# Reading a minibinder interface with nascent polypeptide-associated complex protein

The starting design is an 80-residue minibinder that lays one strand alongside a strand of its target, the nascent polypeptide-associated complex protein from Thermoproteota. Its second helix covers a largely hydrophobic surface next to that pairing. Nothing here is measured: all structures and outcomes come from computational prediction.

Target sequence: MLRFNPNELKKQLKRLGLKNVDIETLEAEEIVIRKREGRELVLITPQALVVKMPGGALMLQAFAQQVEEREAGLETVGAEVSEEDVRLVAEQTGVSLEEARKALEEAEGDIAAAIMLIEERKRAGEGR

Starting binder: DSEEEEERIRREIEEEMREYEEIVERIRRVAREQNGNGENPLYVFVVFLGDPDDLRELLELLRIMVITARMMLEQLKRSN

The predicted pose of the binder on its target:
Amino acid sequence: MLRFNPNELKKQLKRLGLKNVDIETLEAEEIVIRKREGRELVLITPQALVVKMPGGALMLQAFAQQVEEREAGLETVGAEVSEEDVRLVAEQTGVSLEEARKALEEAEGDIAAAIMLIEERKRAGEGR
Amino acid sequence: DSEEEEERIRREIEEEMREYEEIVERIRRVAREQNGNGENPLYVFVVFLGDPDDLRELLELLRIMVITARMMLEQLKRSN
């Protein structure tokens, strides 16, 4: 099985004088590339790493022996709710990201309505 | 001085890109030979998010890219 050896990589980089490089192996079951036509290219059990340079440049490199192409998943989760809005609702209400997402979906993406829903649940003793 | 250094860096970038292409070609060839009729090739994917005007940083990224590809080639050769 192909696997990156992080200690060997670090040794090679030091020999070239590349000391200020942040390298992390990416433990992923899949890497998914969602195409505009709605199909997905999926790298299965890839060997991947992310390199971050001090200047802000970033490189993702991945190797995979198995790649599949599939329809974009029917496992879409509810309404089109942005992750920014989910985080905002969670921060404002103190609930988990999952609870914030559900409230936003019930509120059809309305942040103020989602917050009010969560606050009503707290008064009703929803914690159980 | 700075013009000479910039020109040197550009030449090194071109050399690293050429070396990378050769390594990737060899990875693909070795993977096909080990899998018989090429049933399980090795797919290589790279994405850069960087400033194209920063040649020194680009060169460092390319060197890392080449090193990791070479490590993968050597590991692939050892598996058979």
């Amino acid at each position: 099985m192909l696997r990156f050896n992080p200690n060997e990589l670090k040794k090679q980089l030091k020999r070239l004088g590349l000391k200020n490089v942040d390298i992390e192996t990416l433990e992923a079951e899949e890497i998914v590339i969602r195409k505009r036509e709605g199909r997905e290219l999926v790298l299965i059990t890839p060997q991947a790493l992310v390199v971050k340079m001090p200047g802000g440049a970033l490189m993702l490199q991945a190797f995979a022996q198995q790649v599949e192409e599939r329809e974009a998943g029917l496992e879409t989760v509810g309404a089109e709710v942005s992750e920014e809005d989910v985080r905002l609702v969670a921060e404002q209400t103190g609930v988990s990201l999952e609870e914030a997402r559900k409230a936003l979906e019930e509120a059809e993406g309305d942040i103020a309505a989602a917050i009010m829903l969560i606050e009503e649940r707290k008064r009703a003793g929803e914690g159980r | 001085d700075s013009e000479e250094e910039e020109e040197r860096i550009r030449r090194e970038i071109e050399e690293e890109m050429r070396e990378y292409e050769e390594i990737v070609e060899r990875i693909r060839r070795v993977a096909r030979e080990q899998n018989g009729n090429g049933e399980n090739p090795l797919y290589v994917f790279v994405v850069f998010l960087g400033d194209p005007d920063d040649l020194r940083e680009l060169l460092e990224l390319l060197r890392i890219m080449v090193i990791t590809a070479r490590m993968m080639l050597e590991q692939l050769k050892r598996s058979n």

Each step edits the reference, meaning the best design so far. Target residues are marked as such; all others are the binder's.

## The paired strand and the helix beside it

Step 1. Leu42 and Met72 both touch target Leu2 and Phe63. In which direction do valine in place of Leu42 and glutamine in place of Met72 push binding?

Result: Downward, by prediction. Val42 hardly reaches the target, and Gln72 loses target Leu2. Thinner hydrophobic cover at either site could be responsible.

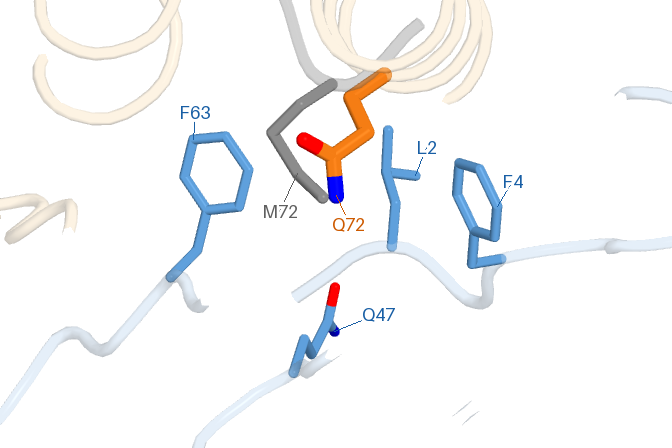
Glutamine (orange) in place of Met72 (gray), with target Leu2, Phe4 and Phe63 (blue). Dashes in these pictures mark polar contacts in a single prediction; a bond that most other predictions lack is treated as absent in the text.

Step 2. Leu49 pairs with target Leu58, while Glu57 hydrogen-bonds to the backbone of target Gly55. Is phenylalanine in place of Leu49, with methionine in place of Glu57, an upgrade?

Result: No, a large predicted downgrade. Phe49 keeps the pairing; Met57 touches target Met53 and Ala57 but lacks the hydrogen bond. That loss or the ring's bulk may be costly.

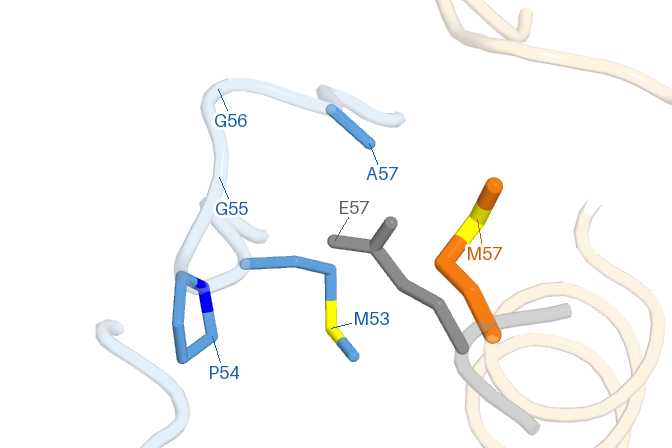
Methionine in place of Glu57, beside target Met53 through Ala57.

Step 3. Pro41 grazes target Ala64, Glu57 bonds to target Gly55, and Leu76 touches target Leu2. Do isoleucine in place of Pro41, methionine in place of Glu57 and tyrosine in place of Leu76 reduce the binder's hold?

Result: Yes, the modelled hold is reduced. Ile41 reaches target Phe63 and Tyr76 bonds to target Gln65, but Leu42 shifts its contacts. Met57 recurs, which casts suspicion on it without isolating it.

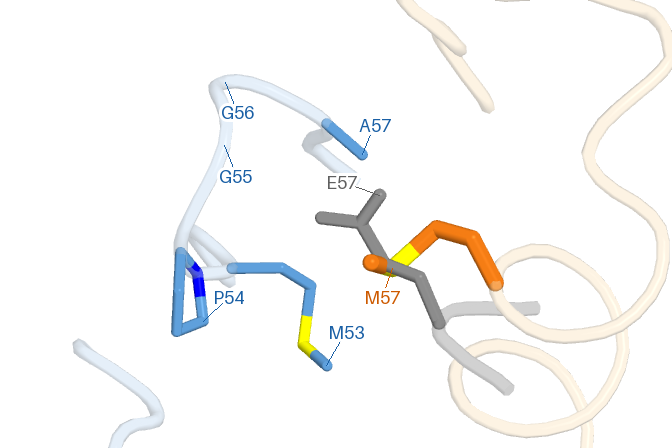
Methionine in place of Glu57, near target Met53, Gly55 and Ala57.

Step 4. Tyr43 lies against target Ala64, Gln65 and Val67; Glu60 and Leu61 share target Met53. With arginine in place of Tyr43, glutamine in place of Glu60 and serine in place of Leu61, is binding kept, gained or lost?

Result: A large loss is expected. Arg43 keeps its backbone pairing but packs less, and Gln60 retains the old contacts. Small, polar Ser61 scarcely meets the target, probably leaving a gap in the hydrophobic packing.

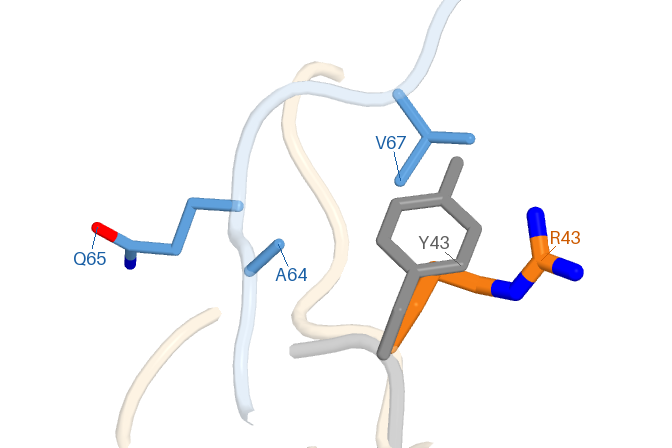
Arginine in place of Tyr43, with target Ala64, Gln65 and Val67.

## The middle of the helix and its surroundings

Step 5. Thr68 and the backbone of Met65 both hydrogen-bond to target Gln61. Which way do glutamine in place of Met65 and isoleucine in place of Thr68 push binding?

Result: Downward, in the model. Both bonds disappear, although Ile68 adds packing against target Gln61 and Phe63. The binder's polar Gln65 may be a poor neighbour for target Met59.

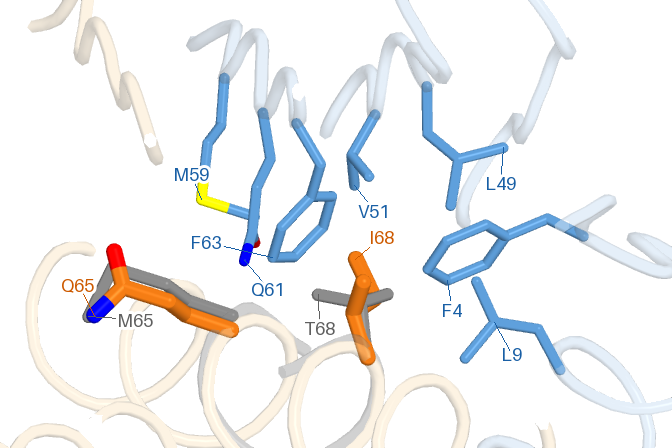
Isoleucine in place of Thr68 and glutamine in place of Met65, near target Met59, Gln61 and Phe63.

Step 6. Leu42 touches target Phe63, Glu60 touches target Leu18 and Met53, and Thr68 sits among target Phe4, Leu9 and Leu49. Are methionine in place of Leu42, glutamine in place of Glu60 and isoleucine in place of Thr68 an upgrade?

Result: Yes, a predicted upgrade, and all three enter the reference. Met42 lies along target Phe63 through Gln65, Gln60 keeps target Leu18, and Ile68 again reaches target Phe63. Isoleucine plausibly suits this greasy pocket, which would implicate the edit at 65 in step 5.

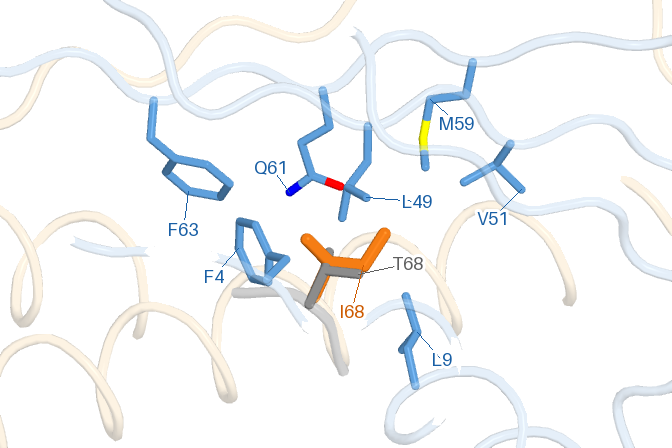
Isoleucine in place of Thr68, among target Phe4, Leu9, Leu49 and Phe63.

Step 7. Glu3 has no lasting target contact, Gly50 skims target Ala57, and Met71 touches target Phe4 and Leu9. Do proline in place of Glu3, isoleucine in place of Gly50 and lysine in place of Met71 reduce the hold?

Result: No, the computed hold becomes firmer, and this becomes the reference. Ile50 rests on target Ala57, while Lys71 keeps target Leu9 and forms a salt bridge with target Glu8. Either could explain the gain; Pro3 stays off the interface.

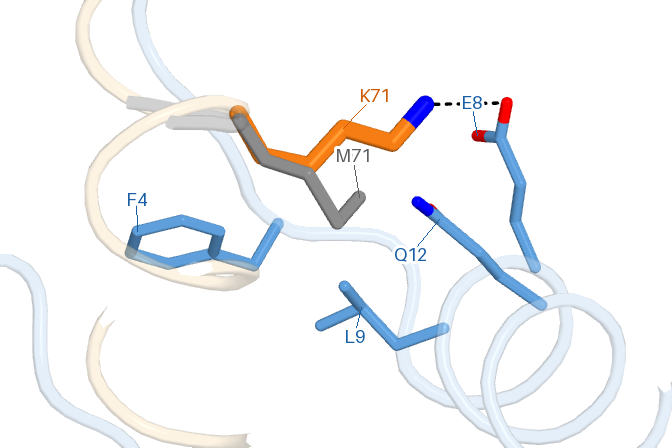
Lysine in place of Met71, with target Phe4, Glu8, Leu9 and Gln12.

Step 8. Leu49 pairs with target Leu58, Leu61 touches target Met53 and Met59, and Ile68 contacts target Phe4 and Phe63. Is binding kept, gained or lost with phenylalanine in place of Leu49 and methionine in place of both Leu61 and Ile68?

Result: A large loss is predicted. Met61 broadens its contacts, but Met68 loses both aromatic partners, and the Lys71 salt bridge goes. Branched isoleucine may fit that pocket better. Phe49, though still paired, now features in two large losses.

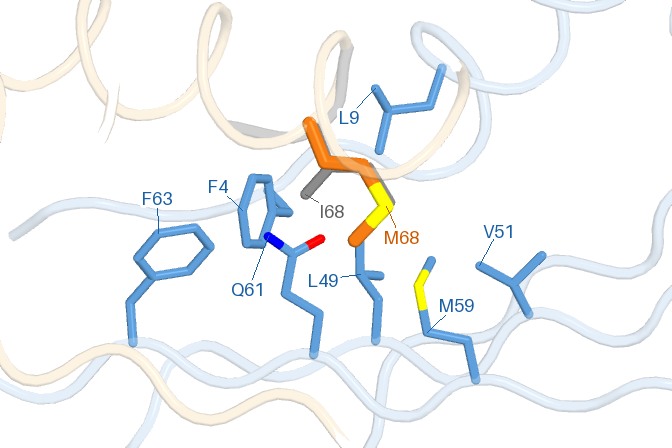
Methionine in place of Ile68, among target Phe4, Leu9, Leu49 and Phe63.

## The strand's entrance and the helix's later turns

Step 9. Tyr43 touches target Gln65 and Val67, and Gln75 bonds to the backbone of target Arg3. In which direction do histidine in place of Tyr43 and methionine in place of Gln75 push binding?

Result: Upward, by prediction, and both join the reference. His43 preserves the pairing with target Ala64. Met75 trades the hydrogen bond for packing against target Leu2, Arg3 and Phe4, a plausible but unisolated source of the gain.

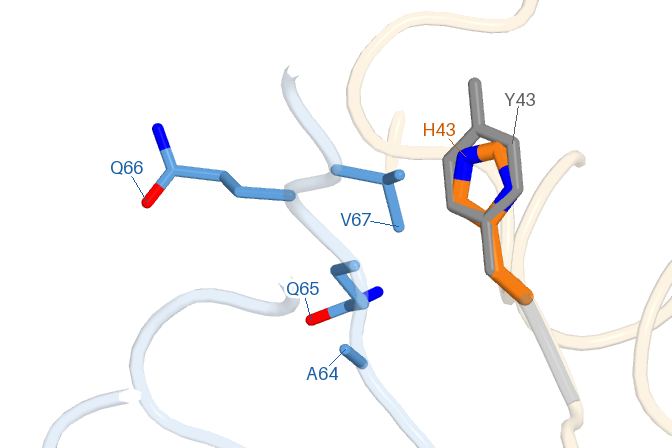
Histidine in place of Tyr43, beside target Ala64 through Val67.

Step 10. Ile64 contacts target Leu13, Val21, Val51 and Met53; Lys71 bridges to target Glu8; Leu76 touches target Leu2. Are leucine in place of Ile64, asparagine in place of Lys71 and methionine in place of Leu76 an upgrade?

Result: No, a computed downgrade. Leu64 reaches only target Leu13 and Leu18, Asn71 swaps the salt bridge for a hydrogen bond to target Gln12, and Met76 makes only glancing contact. Each change could contribute.

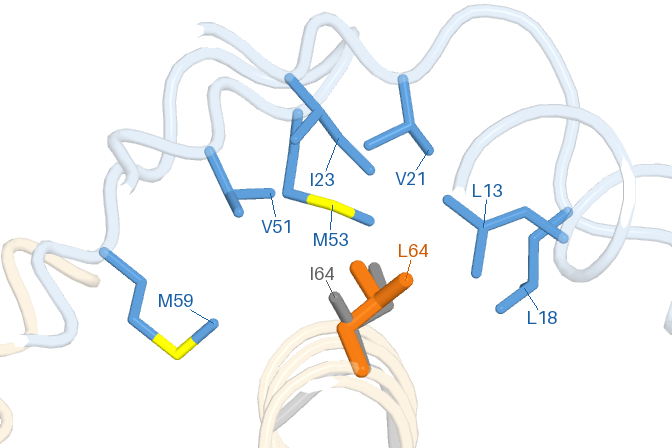
Leucine in place of Ile64, among target Leu13, Leu18, Val21 and Val51.

## The two faces of the strand

Step 11. Phe45 covers target Ile33, Leu41 and Leu43; Glu25 and Arg29 lie off the interface. Do arginine in place of Glu25, glutamate in place of Arg29 and isoleucine in place of Phe45 reduce the hold?

Result: No, the modelled hold is essentially unaffected, and the reference stays. The swapped charges remain uninvolved. Ile45 keeps target Leu43 and the backbone bond to target Ala62, which apparently suffice.

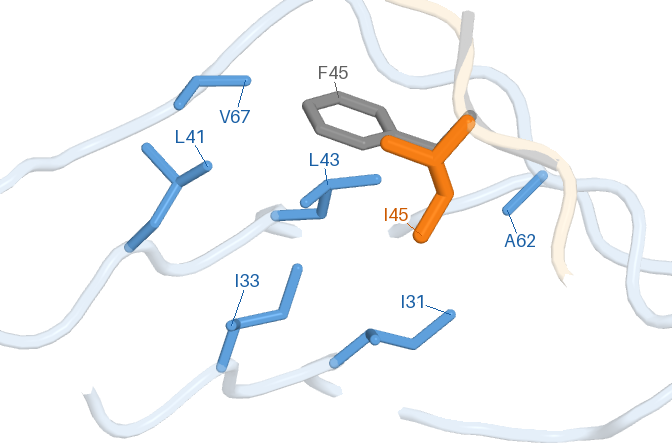
Isoleucine in place of Phe45, with target Ile33, Leu41, Leu43 and Ala62.

Step 12. Asn40 bonds to target Gln65, Phe45 covers the same patch as before, and Gln60 touches target Leu18 and Met53. Is binding kept, gained or lost with alanine in place of Asn40, isoleucine in place of Phe45 and aspartate in place of Gln60?

Result: It is expected to be kept; the reference stands. Ala40 lets go, Ile45 again packs less, and Asp60 retains only target Leu18, so the lost contacts seem dispensable.

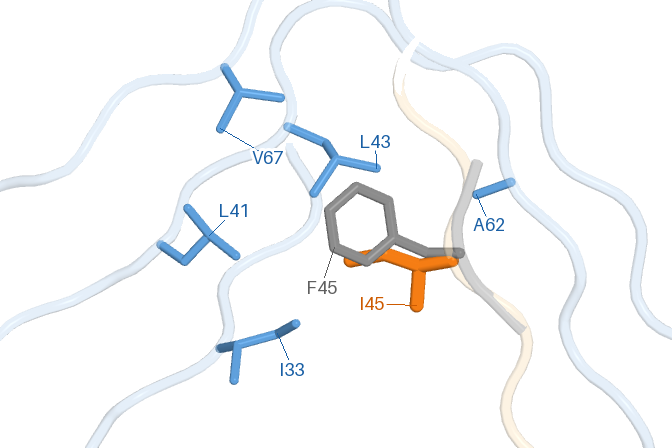
Isoleucine in place of Phe45, near target Ile33, Leu41 and Leu43.

Step 13. Val44 touches target Phe63, Val46 touches target Met59 and Gln61, and Ile50 touches target Ala57. Which way do arginine in place of Val44, tyrosine in place of Val46 and valine in place of Ile50 push binding?

Result: Sharply downward, in the model. The strand slips by one residue: Arg44, Tyr46 and Val50 take the partners of His43, Phe45 and Leu49. Side chains alternate faces along a strand, so the bulky newcomers probably turn over because they cannot fit where the valines sit.

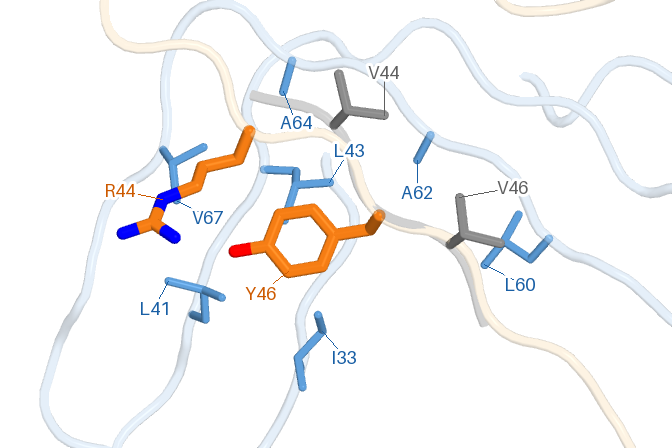
Tyrosine in place of Val46 and arginine in place of Val44, with target Ile33, Leu43, Ala64 and Val67.

## The helix's early turns and the interface rim

Step 14. Phe45 touches target Ile33, Leu41 and Leu43, Gln60 touches target Leu18 and Met53, and Ile67 touches target Leu13 and Leu16. Are isoleucine in place of Phe45, aspartate in place of Gln60 and valine in place of Ile67 an upgrade?

Result: No, more of a predicted sidegrade, and not carried forward. Ile45 and Asp60 behave as before, while Val67 meets target Gln12 and Leu13. These sites appear to tolerate trimming.

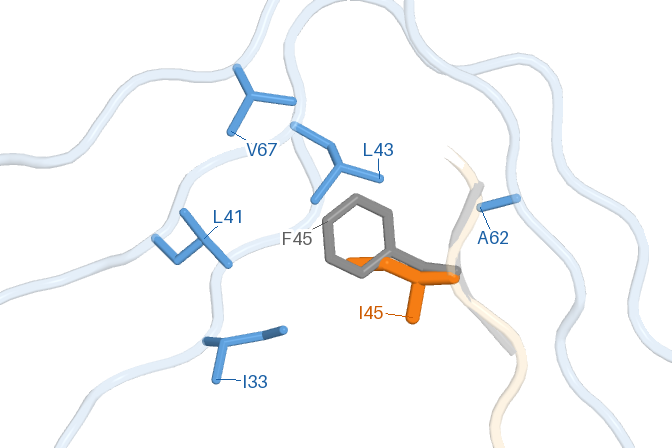
Isoleucine in place of Phe45, beside target Leu41, Leu43 and Ala62.

Step 15. Gln60 and Leu61 share target Met53, and Ile67 touches target Leu13 and Leu16. Do glutamate in place of Gln60, methionine in place of Leu61 and valine in place of Ile67 reduce the hold?

Result: No, the computed hold is about the same, so the reference remains. Met61 adds target Val51, Ala57 and Leu58 without evident benefit. Its tolerance here suggests that Phe49 or Met68 drives the loss in step 8.

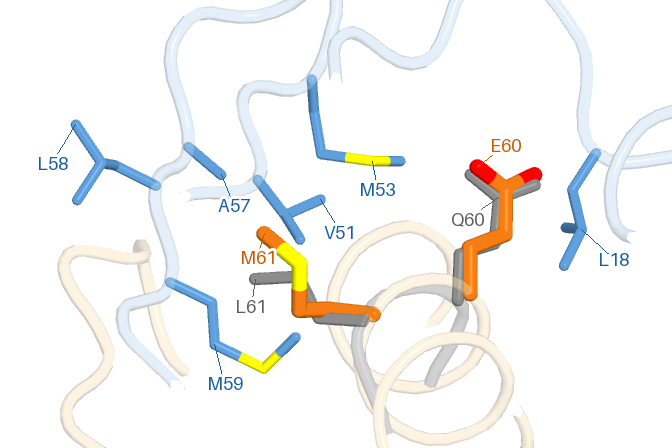
Methionine in place of Leu61 and glutamate in place of Gln60, with target Leu18, Val51, Met53 and Met59.

Step 16. Met42 lies along target Phe63 through Gln65, and Glu57 bonds to target Gly55. Is binding kept, gained or lost with glycine in place of Met42 and aspartate in place of Glu57?

Result: A loss is expected. Gly42 only brushes the target, and Asp57 makes no stable contact. Aspartate keeps the charge but is shorter, so lost reach may matter at both sites.

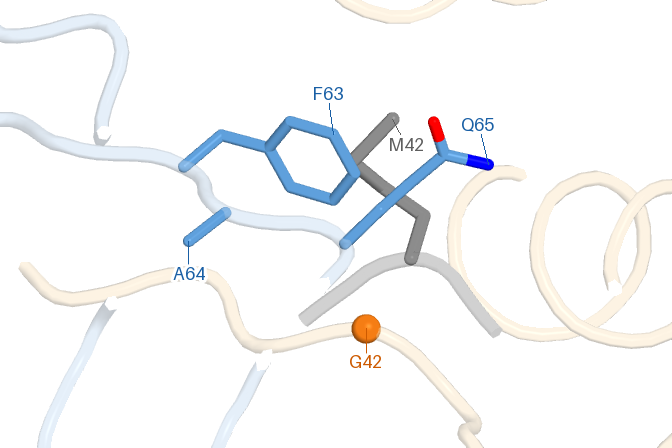
Glycine in place of Met42, beside target Phe63, Ala64 and Gln65.

## The interface as a whole

The best design is the reference from step 9, predicted to bind far better than the start. It carries Pro3, Met42, His43, Ile50, Gln60, Ile68, Lys71 and Met75.

Final binder: DSPEEEERIRREIEEEMREYEEIVERIRRVAREQNGNGENPMHVFVVFLIDPDDLRELLQLLRIMVIIARKMLEMLKRSN

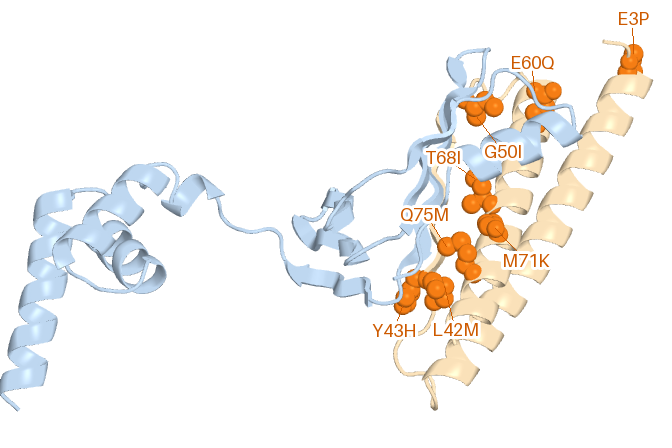
The final complex, with the target pale blue, the binder pale orange and side chains that differ from the start as orange spheres.

The predictions favor a strand whose residues 43, 45, 47 and 49 pair with target Ala64, Ala62, Leu60 and Leu58. They prefer compact valines at 44 and 46, leucine at 49, and hydrophobic flanks at 42 and 50.

On the helix, they favor nonpolar side chains at 61, 65, 72 and 75 and isoleucine at 64 and 68. Glu57 reaches the backbone of target Gly55, and Lys71 meets target Glu8. Positions 40, 45, 60 and 67 are more forgiving.

Because the edits come in groups, these individual preferences are inferences. They argue against bulk at 44 and 46, phenylalanine at 49, polar replacements at 61, 65 or 72, and shortening the side chains at 42 or 57.